# Mutating a nanobody against a FeoA-like domain

The starting design is a 121-residue nanobody modelled against a ferrous iron transporter FeoA-like domain-containing protein from unclassified Gammaproteobacteria. Its CDR loops and part of its framework cradle a largely hydrophobic target helix. Every structure and binding outcome here is computed, with nothing measured in a lab.

Target: MTLAELKKDQKARIKKINLENPNMIRLMILGLVEDAEIGFISASLGGDPIEFDLYGSAISLRKSEAQEFQVEII

Starting nanobody: EVQLVESGGGLVQAGGFLRLSCELRGSTFSRYAFAWFRQAPGKEREFVAGMTRNGYTFEFVKGRFTISRDNAKSTVYLQMSSLKPEDTAIYFCARFSASQRGSLGEIDEYWGRGTQVTVSS

Backbone model:
Amino acid sequence: MTLAELKKDQKARIKKINLENPNMIRLMILGLVEDAEIGFISASLGGDPIEFDLYGSAISLRKSEAQEFQVEII
Amino acid sequence: EVQLVESGGGLVQAGGFLRLSCELRGSTFSRYAFAWFRQAPGKEREFVAGMTRNGYTFEFVKGRFTISRDNAKSTVYLQMSSLKPEDTAIYFCARFSASQRGSLGEIDEYWGRGTQVTVSS
């Protein structure tokens, strides 16, 4: 499943990142790396952007960005 | 005012070593993410190495370059080894943080002016 599919009260661990998209490098630098743990906070109206918890900090991703991360529910 | 000042570039022979430094001025240093990028003439700027704010590092130059930091000196390093002519480029240091909204289009990026590395055969 992708990070874009994460729902309320769920947490996940990042397993794979699509590095063919060069914008993913910036997200990795900010901490969205393999085995990082990430939680759902909220989604805007229309489901985009989506707000996630990354080690106590909020990060907002567009749905298209979140789709580039393969995750496992934890 | 936030400033990133790269140094340590220069002319080096193939197979040589170089350590680039990037000093952060005008800001707290800890808890930020940093990266090195490079740009060769006629090419797009490309990622070299990154360090997340919690210390995770990743490098795209096949085990030849290592990113590190010294918090006491507010400095990020790029240790370069086994240098090749294709490593010739301007090397840029950058600091990254999420803006108040935290998306790709809202990432705060501060860039240095770059330091030239030239590797001769």
């Amino acid at each position: 499943m992708t990070l874009a599919e994460l729902k309320k009260d769920q947490k996940a661990r990042i397993k794979k990142i699509n590095l063919e998209n060069p914008n993913m490098i910036r997200l990795m630098i900010l901490g969205l790396v393999e085995d990082a743990e990430i939680g759902f906070i909220s989604a805007s109206l229309g489901g985009d952007p989506i707000e996630f918890d990354l080690y106590g900090s909020a990060i907002s991703l567009r749905k298209s960005e979140a789709q580039e991360f393969q995750v496992e529910i934890i | 005012e936030v400033q990133l000042v790269e140094s340590g570039g220069g002319l080096v022979q193939a197979g040589g070593f170089l350590r680039l430094s990037c000093e952060l001025r005008g800001s707290t240093f800890s808890r930020y993410a940093f990266a090195w990028f490079r740009q060769a003439p006629g090419k797009e700027r490309e990622f070299v190495a990154g360090m997340t704010r919690n210390g995770y590092t990743f490098e795209f130059v096949k085990g030849r370059f290592t990113i590190s930091r010294d918090n006491a000196k507010s400095t990020v390093y790029l240790q370069m080894s086994s240098l090749k002519p294709e490593d010739t480029a301007i090397y840029f240091c950058a600091r990254f943080s999420a803006s108040q909204r935290g998306s790709l289009g809202e990432i705060d990026e501060y860039w240095g002016r770059g330091t030239q590395v030239t590797v001769s055969s």

Numbering runs sequentially along each chain, without an antibody scheme. The nanobody's A33, A35, F37, F47, F58 and F96 surround target I29. Its F60 rests against target I25, its I107 meets target L30, and its E109 forms a salt bridge with target R26.

Each round mutates the template, the best nanobody so far, and is judged against it.

## Round 1: A33->I, F34->D, F96->L

Q: In CDR1, A33 touches target I29 and F34 grazes it. CDR3's F96 lies against target R26 and I29. Do these mutations weaken predicted binding?

A: Yes, sharply. No reliable pose emerges. Crowding, a new charge or the lost ring could each be responsible.

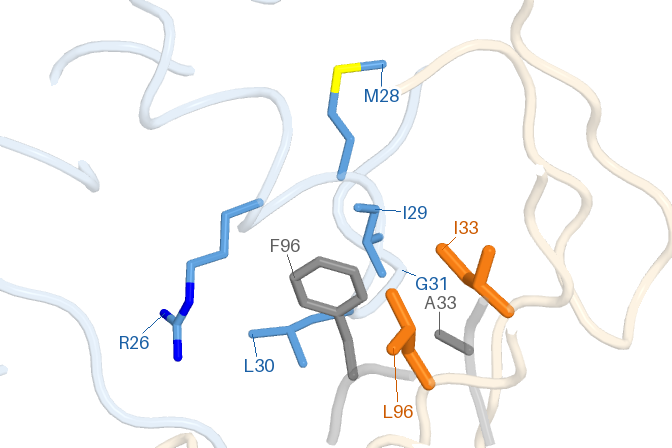
A33->I and F96->L near target R26, I29 and L30, with old side chains gray, new ones orange and target residues blue. The close-ups each come from a single predicted structure, whose polar contacts are dashed; the description keeps to bonds found in a majority of the models.

## Round 2: S97->G, S99->R, G102->T

Q: In CDR3, S97 brushes target L30, while S99 and G102 make no lasting contact. Should we consider this variant a predicted downgrade?

A: No, essentially a lateral move, so the template stays. R99 gains a salt bridge to target E65 and a hydrogen bond to the target's S60 backbone, without evident net benefit.

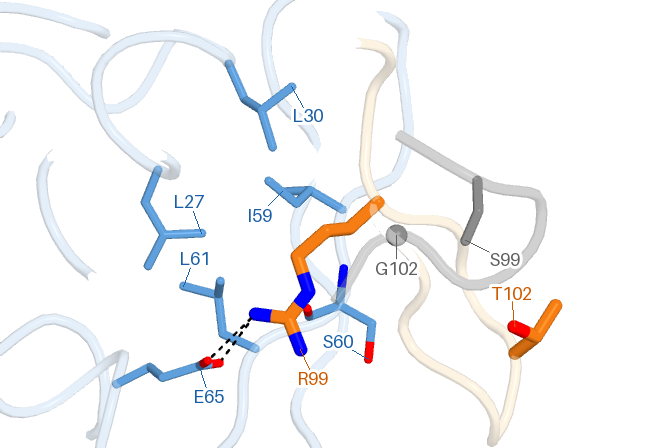
S99->R and G102->T near target S60 and E65, with the old binder laid onto the new pose.

## Round 3: N54->F, A98->Y, S103->G

Q: CDR2's N54 skims target Y55, while CDR3's A98 and S103 skim target L30 and S60, respectively. Is predicted binding better afterward, or not?

A: Better, yes, and this becomes the template. F54 meets target G31, L54 and Y55. Y98 covers target L30 and I59 and hydrogen-bonds to the S60 backbone, while G103 has no stable contact. The rings plausibly bury more hydrophobic surface, though neither is isolated here.

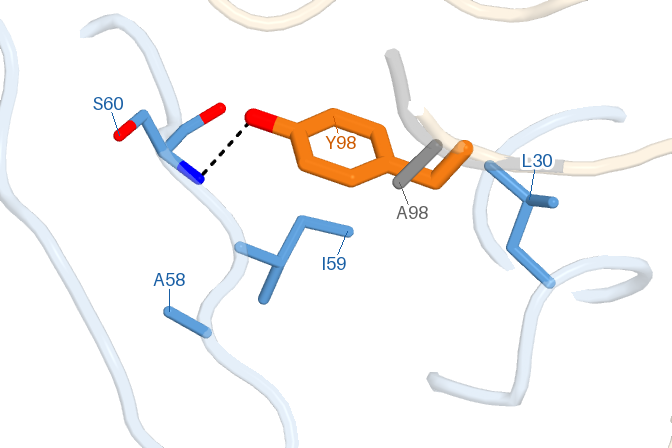
A98->Y beside target L30, I59 and S60.

## Round 4: A33->S, Y56->F, G102->V

Q: A33 touches target I29, CDR2's Y56 touches target V33, and G102 has no regular partner. True or false: these mutations make a weaker predicted binder.

A: False, it is predicted to be stronger, and all three carry forward. S33 keeps its contact and adds a hydrogen bond to the target's I29 backbone. F56 shifts to target Y55, and V102 remains unengaged. The nanobody's R53 trades its bond to target S57 for one to the L30 backbone, and its L104 reaches target S60. The backbone bonds may anchor the helix, but credit belongs to the set.

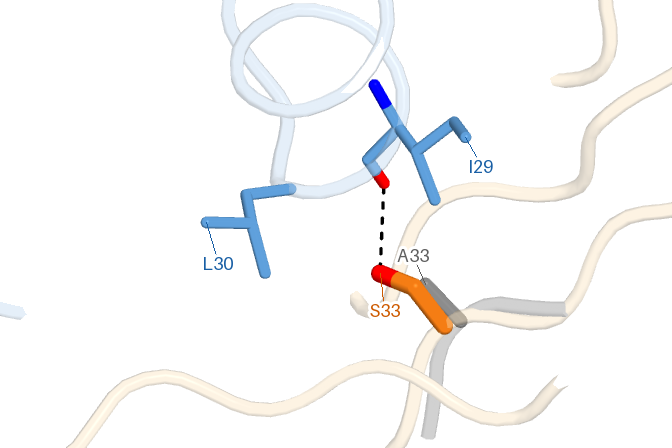
A33->S beside target I29 and L30.

## Round 5: A35->R, R53->H, F58->Y

Q: CDR1's A35 touches target I29. In CDR2, R53 bonds to the target's L30 backbone, and F58 covers target M28, I29 and V33. Do these mutations weaken modelled binding?

A: Yes, severely, leaving no dependable pose. A long, charged arginine seems ill suited to the space around target I29, although all three are suspects.

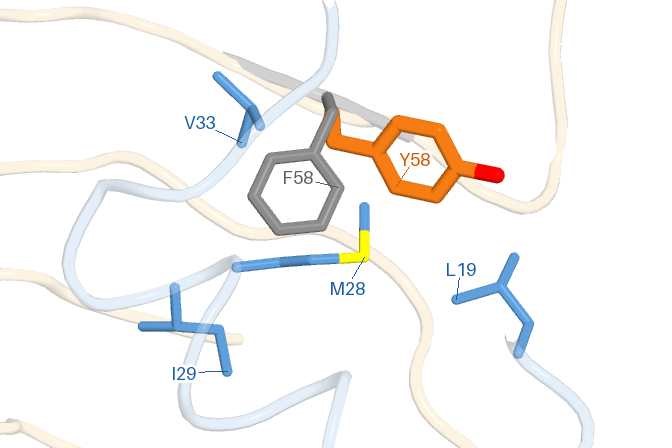
F58->Y near target M28, I29 and V33, with the variant laid onto the earlier design's pose.

## Round 6: Q100->G

Q: CDR3's Q100 hydrogen-bonds to target E51 and S60. Is the glycine variant a predicted downgrade?

A: No, it is about level, and we keep the template. Both bonds vanish, and the nanobody's L104 moves from target P49 to E65. Perhaps water replaces those bonds at little cost.

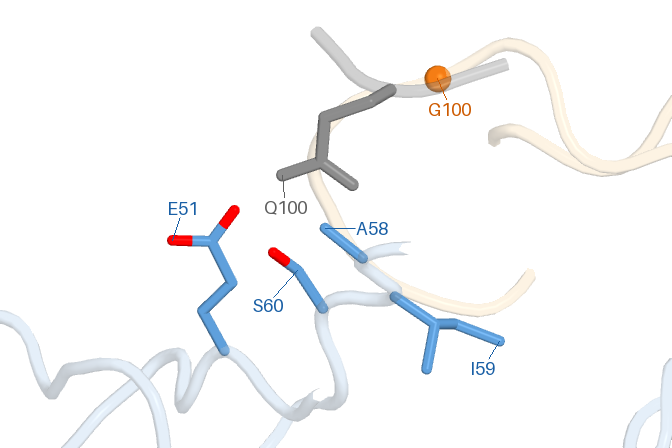
Q100->G near target E51 and S60.

## Round 7: F58->Y

Q: F58, against target M28, I29 and V33, now changes alone. Is predicted binding better, or not?

A: Not better: it is far worse. Y58 retains only target M28, though the nanobody's F37 picks up target I25. The added hydroxyl probably fits poorly in this hydrophobic patch and displaces the ring.

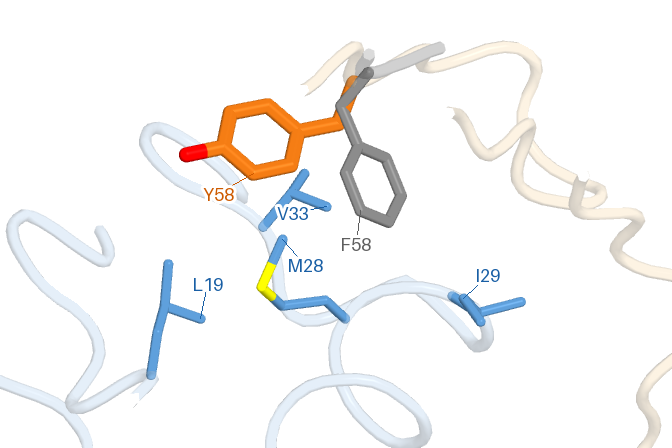
F58->Y among target L19, M28, I29 and V33.

## Round 8: F54->V, Y98->I, Q100->N

Q: F54 meets target G31, L54 and Y55. Y98 covers target L30 and I59 and bonds to the S60 backbone, while Q100 bonds to target E51 and S60. True or false: shrinking all three weakens predicted binding.

A: True, by a wide margin. V54 only grazes target Y55, I98 keeps the hydrophobic contacts without the hydrogen bond, and N100 disengages. R53 also slips back to target S57. Since Q100 was dispensable, the lost rings are the likelier cause.

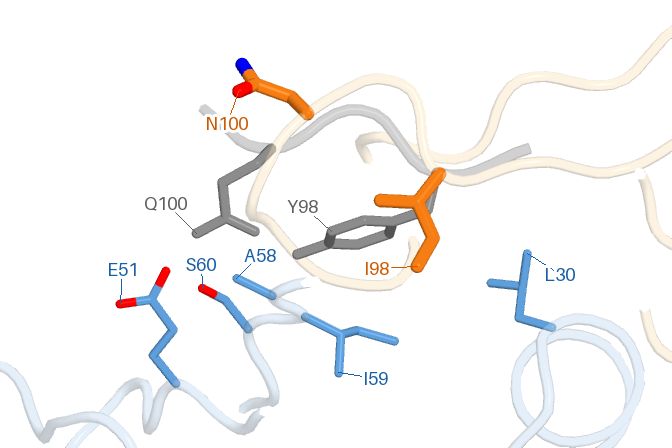
Y98->I and Q100->N near target L30, E51, I59 and S60.

## Round 9: R53->Q, F96->I, Y98->V

Q: R53 bonds to the target's L30 backbone, F96 touches target R26 and I29, and Y98 spans target L30, I59 and S60. Do these mutations weaken expected binding?

A: Yes, they do. Q53 preserves the backbone bond, but I96 exchanges target R26 for L30, and V98 holds only target L30. The shorter CDR3 side chains may simply lack reach.

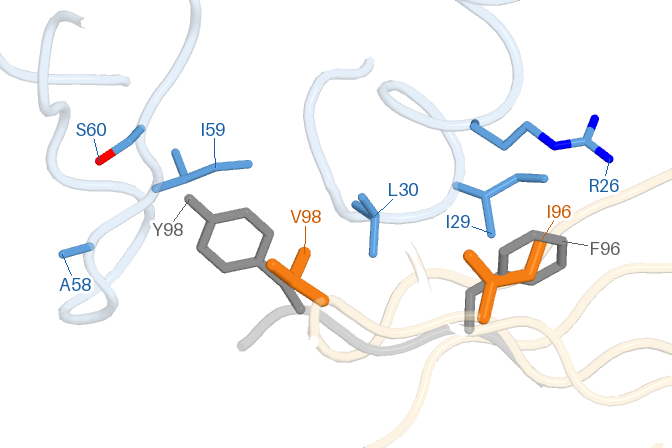
F96->I and Y98->V near target R26, I29, L30 and I59.

## Round 10: T52->V

Q: CDR2's T52 sits against target G31. Should the valine variant count as a predicted downgrade?

A: Yes, a large one. V52 touches target I29 and G31, but R53 loses its bond to the target's L30 backbone and F96 loses target R26. Valine is about threonine's size, so the missing hydroxyl may have helped position the loop.

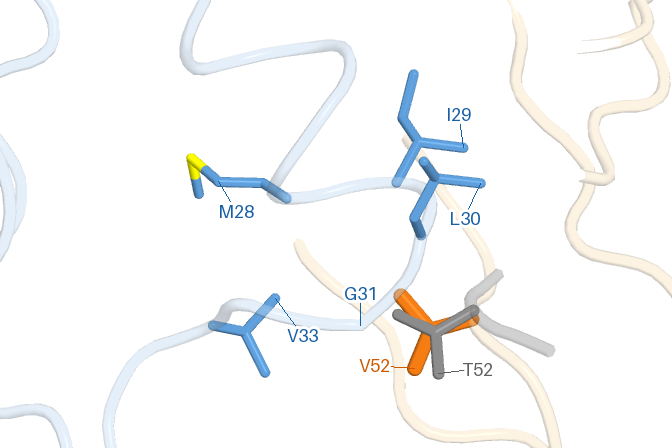
T52->V beside target I29, L30 and G31.

## Round 11: F54->N, S97->G, Q100->G

Q: F54 contacts target G31, L54 and Y55, S97 brushes target L30, and Q100 bonds to target E51 and S60. Is computed binding better afterward, or not?

A: It is much worse. N54 merely skims target Y55, G97 still brushes target L30, and G100 disengages. R53 and Y98 both lose hold of target L30. Each glycine has appeared in a neutral variant, so suspicion falls on losing F54's ring.

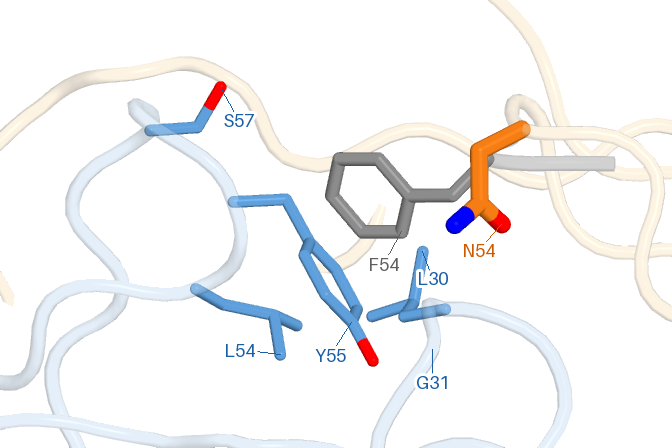
F54->N near target G31, L54 and Y55.

## Round 12: Y98->F

Q: Y98 lies over target L30 and I59 and bonds to the S60 backbone. True or false: removing its hydroxyl makes a weaker predicted binder.

A: True, far weaker. F98 keeps the hydrophobic contacts and adds target L27, but the hydrogen bond is gone. The nanobody's Q100 and L104 also release target S60. The hydroxyl appears to pin CDR3 against this strand.

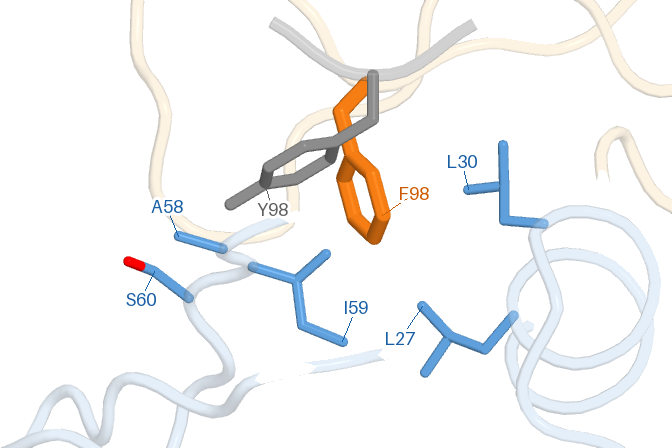
Y98->F among target L27, L30, I59 and S60.

## Round 13: G105->D

Q: CDR3's G105 makes glancing contact with target S60. Does aspartate here weaken predicted binding?

A: No, it looks unaffected, and the template stands. D105 finds no regular partner, Q100 and L104 leave target S60, and L104 leaves target R62. These losses also occurred in round 12, suggesting that Y98's own bond mattered more there.

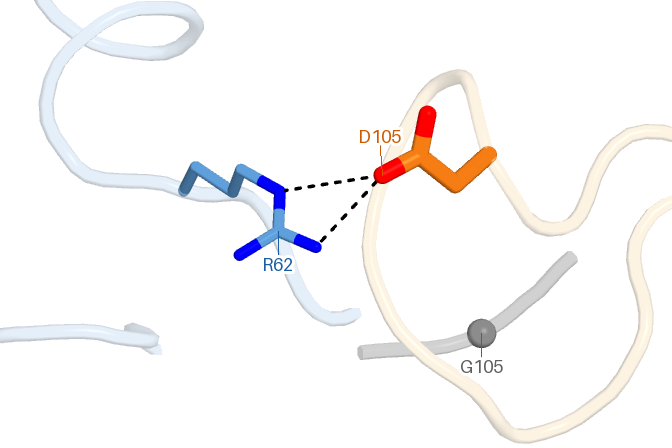
G105->D near target R62, with the old binder laid onto the new pose.

## Round 14: F96->H, Y98->W, E109->F

Q: F96 touches target R26 and I29, Y98 spans target L30, I59 and S60, and CDR3's E109 pairs with target R26. Is this variant a predicted downgrade?

A: Yes, a steep one. H96 touches only target L30. W98 meets target L30 and S57 without the backbone bond, and F109 lies against target R26 and I29 without a salt bridge. The new ring contacts apparently cannot replace the polar anchors.

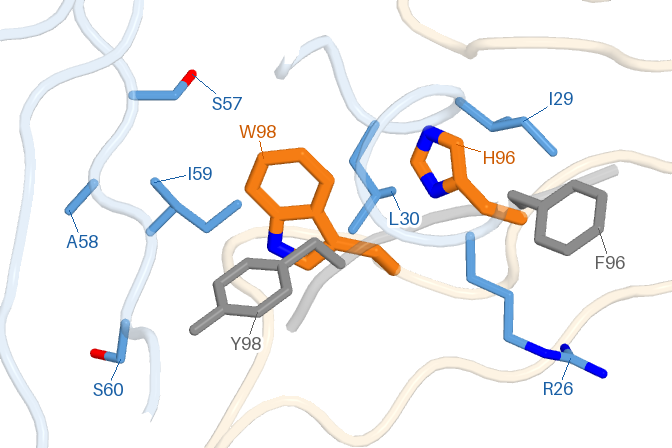
Y98->W and F96->H near target R26, L30, S57 and S60.

## Round 15: S33->Y, F54->L, Y98->F

Q: S33 and Y98 bond to the target backbone at I29 and S60, respectively, while F54 meets target G31, L54 and Y55. Is predicted binding better afterward, or not?

A: It is far worse, with no trustworthy pose. Y98->F was already costly alone, and a bulky Y33 may also crowd the helix.

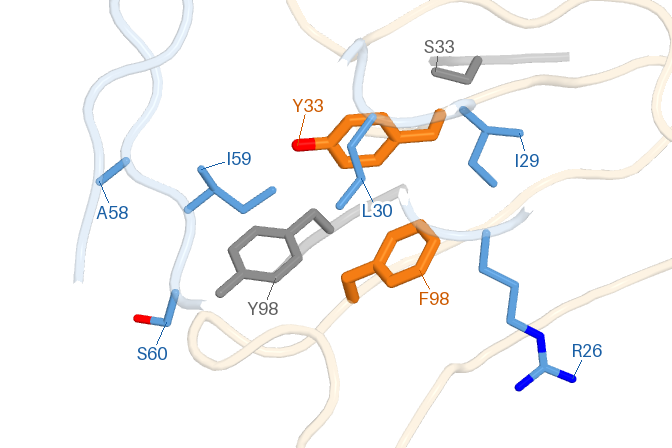
Y98->F and S33->Y near target I29, L30 and S60.

## Round 16: A35->L

Q: A35 sits against target I29. True or false: leucine here makes a weaker predicted binder.

A: True, drastically so. The model cannot settle on a convincing complex. Leucine is hydrophobic, so size is the likely problem: alanine seems to leave the room that target I29 needs.

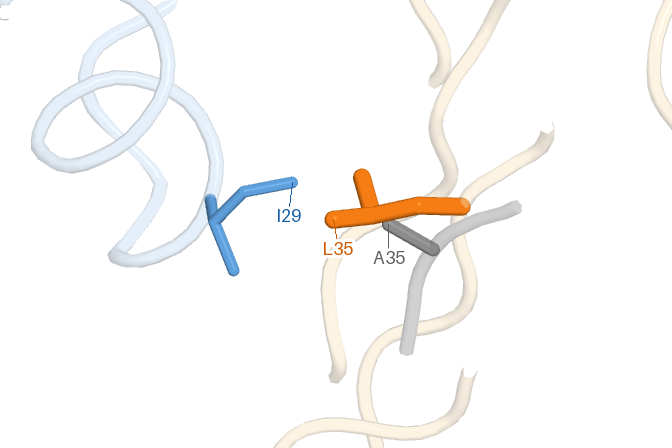
A35->L beside target I29.

## Round 17: S97->G

Q: S97, which brushes target L30, now changes alone. Does glycine weaken predicted binding?

A: No, it strengthens the prediction and joins the template. G97 still only brushes target L30, while F54 gains target S57. The contacts explain little, though glycine may let CDR3 settle differently. Its earlier appearances came with other mutations and a different outcome.

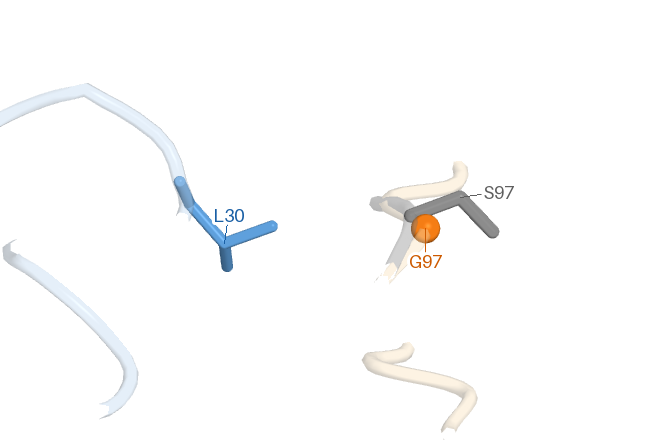
S97->G near target L30.

## Round 18: G97->R

Q: G97 lightly touches target L30. Should we consider the arginine variant a predicted downgrade?

A: Yes, a downgrade. R97 gains no contact of its own. R53 switches from the target's L30 backbone to S57, F54 loses target S57, and F56 picks up target V33. A side chain here may indirectly disturb how the loops sit.

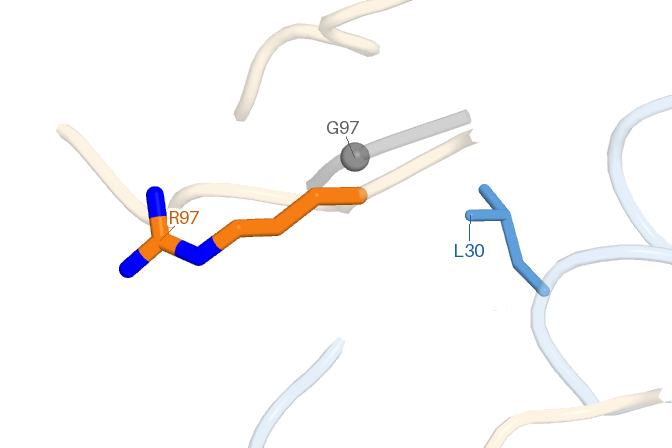
G97->R near target L30.

## The final design

The round 17 design is the best overall, predicted to bind far better than the start, with a confidently modelled interface. It carries A33->S, N54->F, Y56->F, S97->G, A98->Y, G102->V and S103->G.

Final nanobody: EVQLVESGGGLVQAGGFLRLSCELRGSTFSRYSFAWFRQAPGKEREFVAGMTRFGFTFEFVKGRFTISRDNAKSTVYLQMSSLKPEDTAIYFCARFGYSQRVGLGEIDEYWGRGTQVTVSS

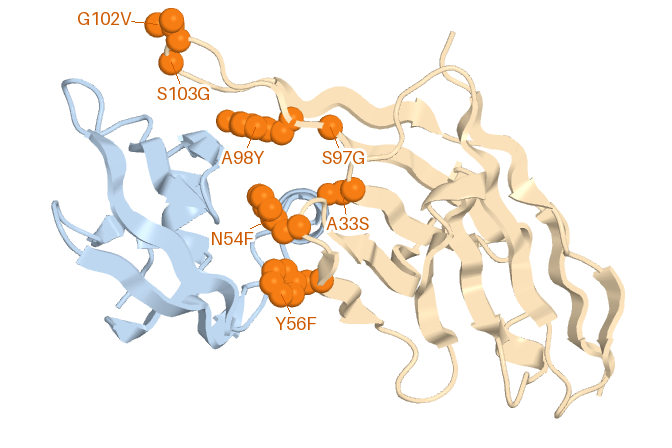
The whole final complex, with the target pale blue, the binder pale orange and side chains that differ from the start as orange spheres.

## What this target wants

The predictions favor a snug hydrophobic cradle around target I25, I29 and L30. The nanobody's F37, F47, F58, F60, F96 and I107 line it, while small S33 and A35 leave room for the helix.

They also favor polar anchors: S33 and R53 to the helix backbone, Y98 to the target's S60 backbone, and E109 to target R26. Of these, only Y98 was mutated alone. Keep the nanobody's T52, a phenylalanine at 54 to cover target L54 and Y55, and glycine at 97. Its positions 100 and 105 look more forgiving.

In these models, the things to avoid are bulk at nanobody position 35, probably also at 33, and casual hydroxyl swaps. Adding a hydroxyl at 58, or removing one at 52 or 98, is each enough to weaken predicted binding sharply.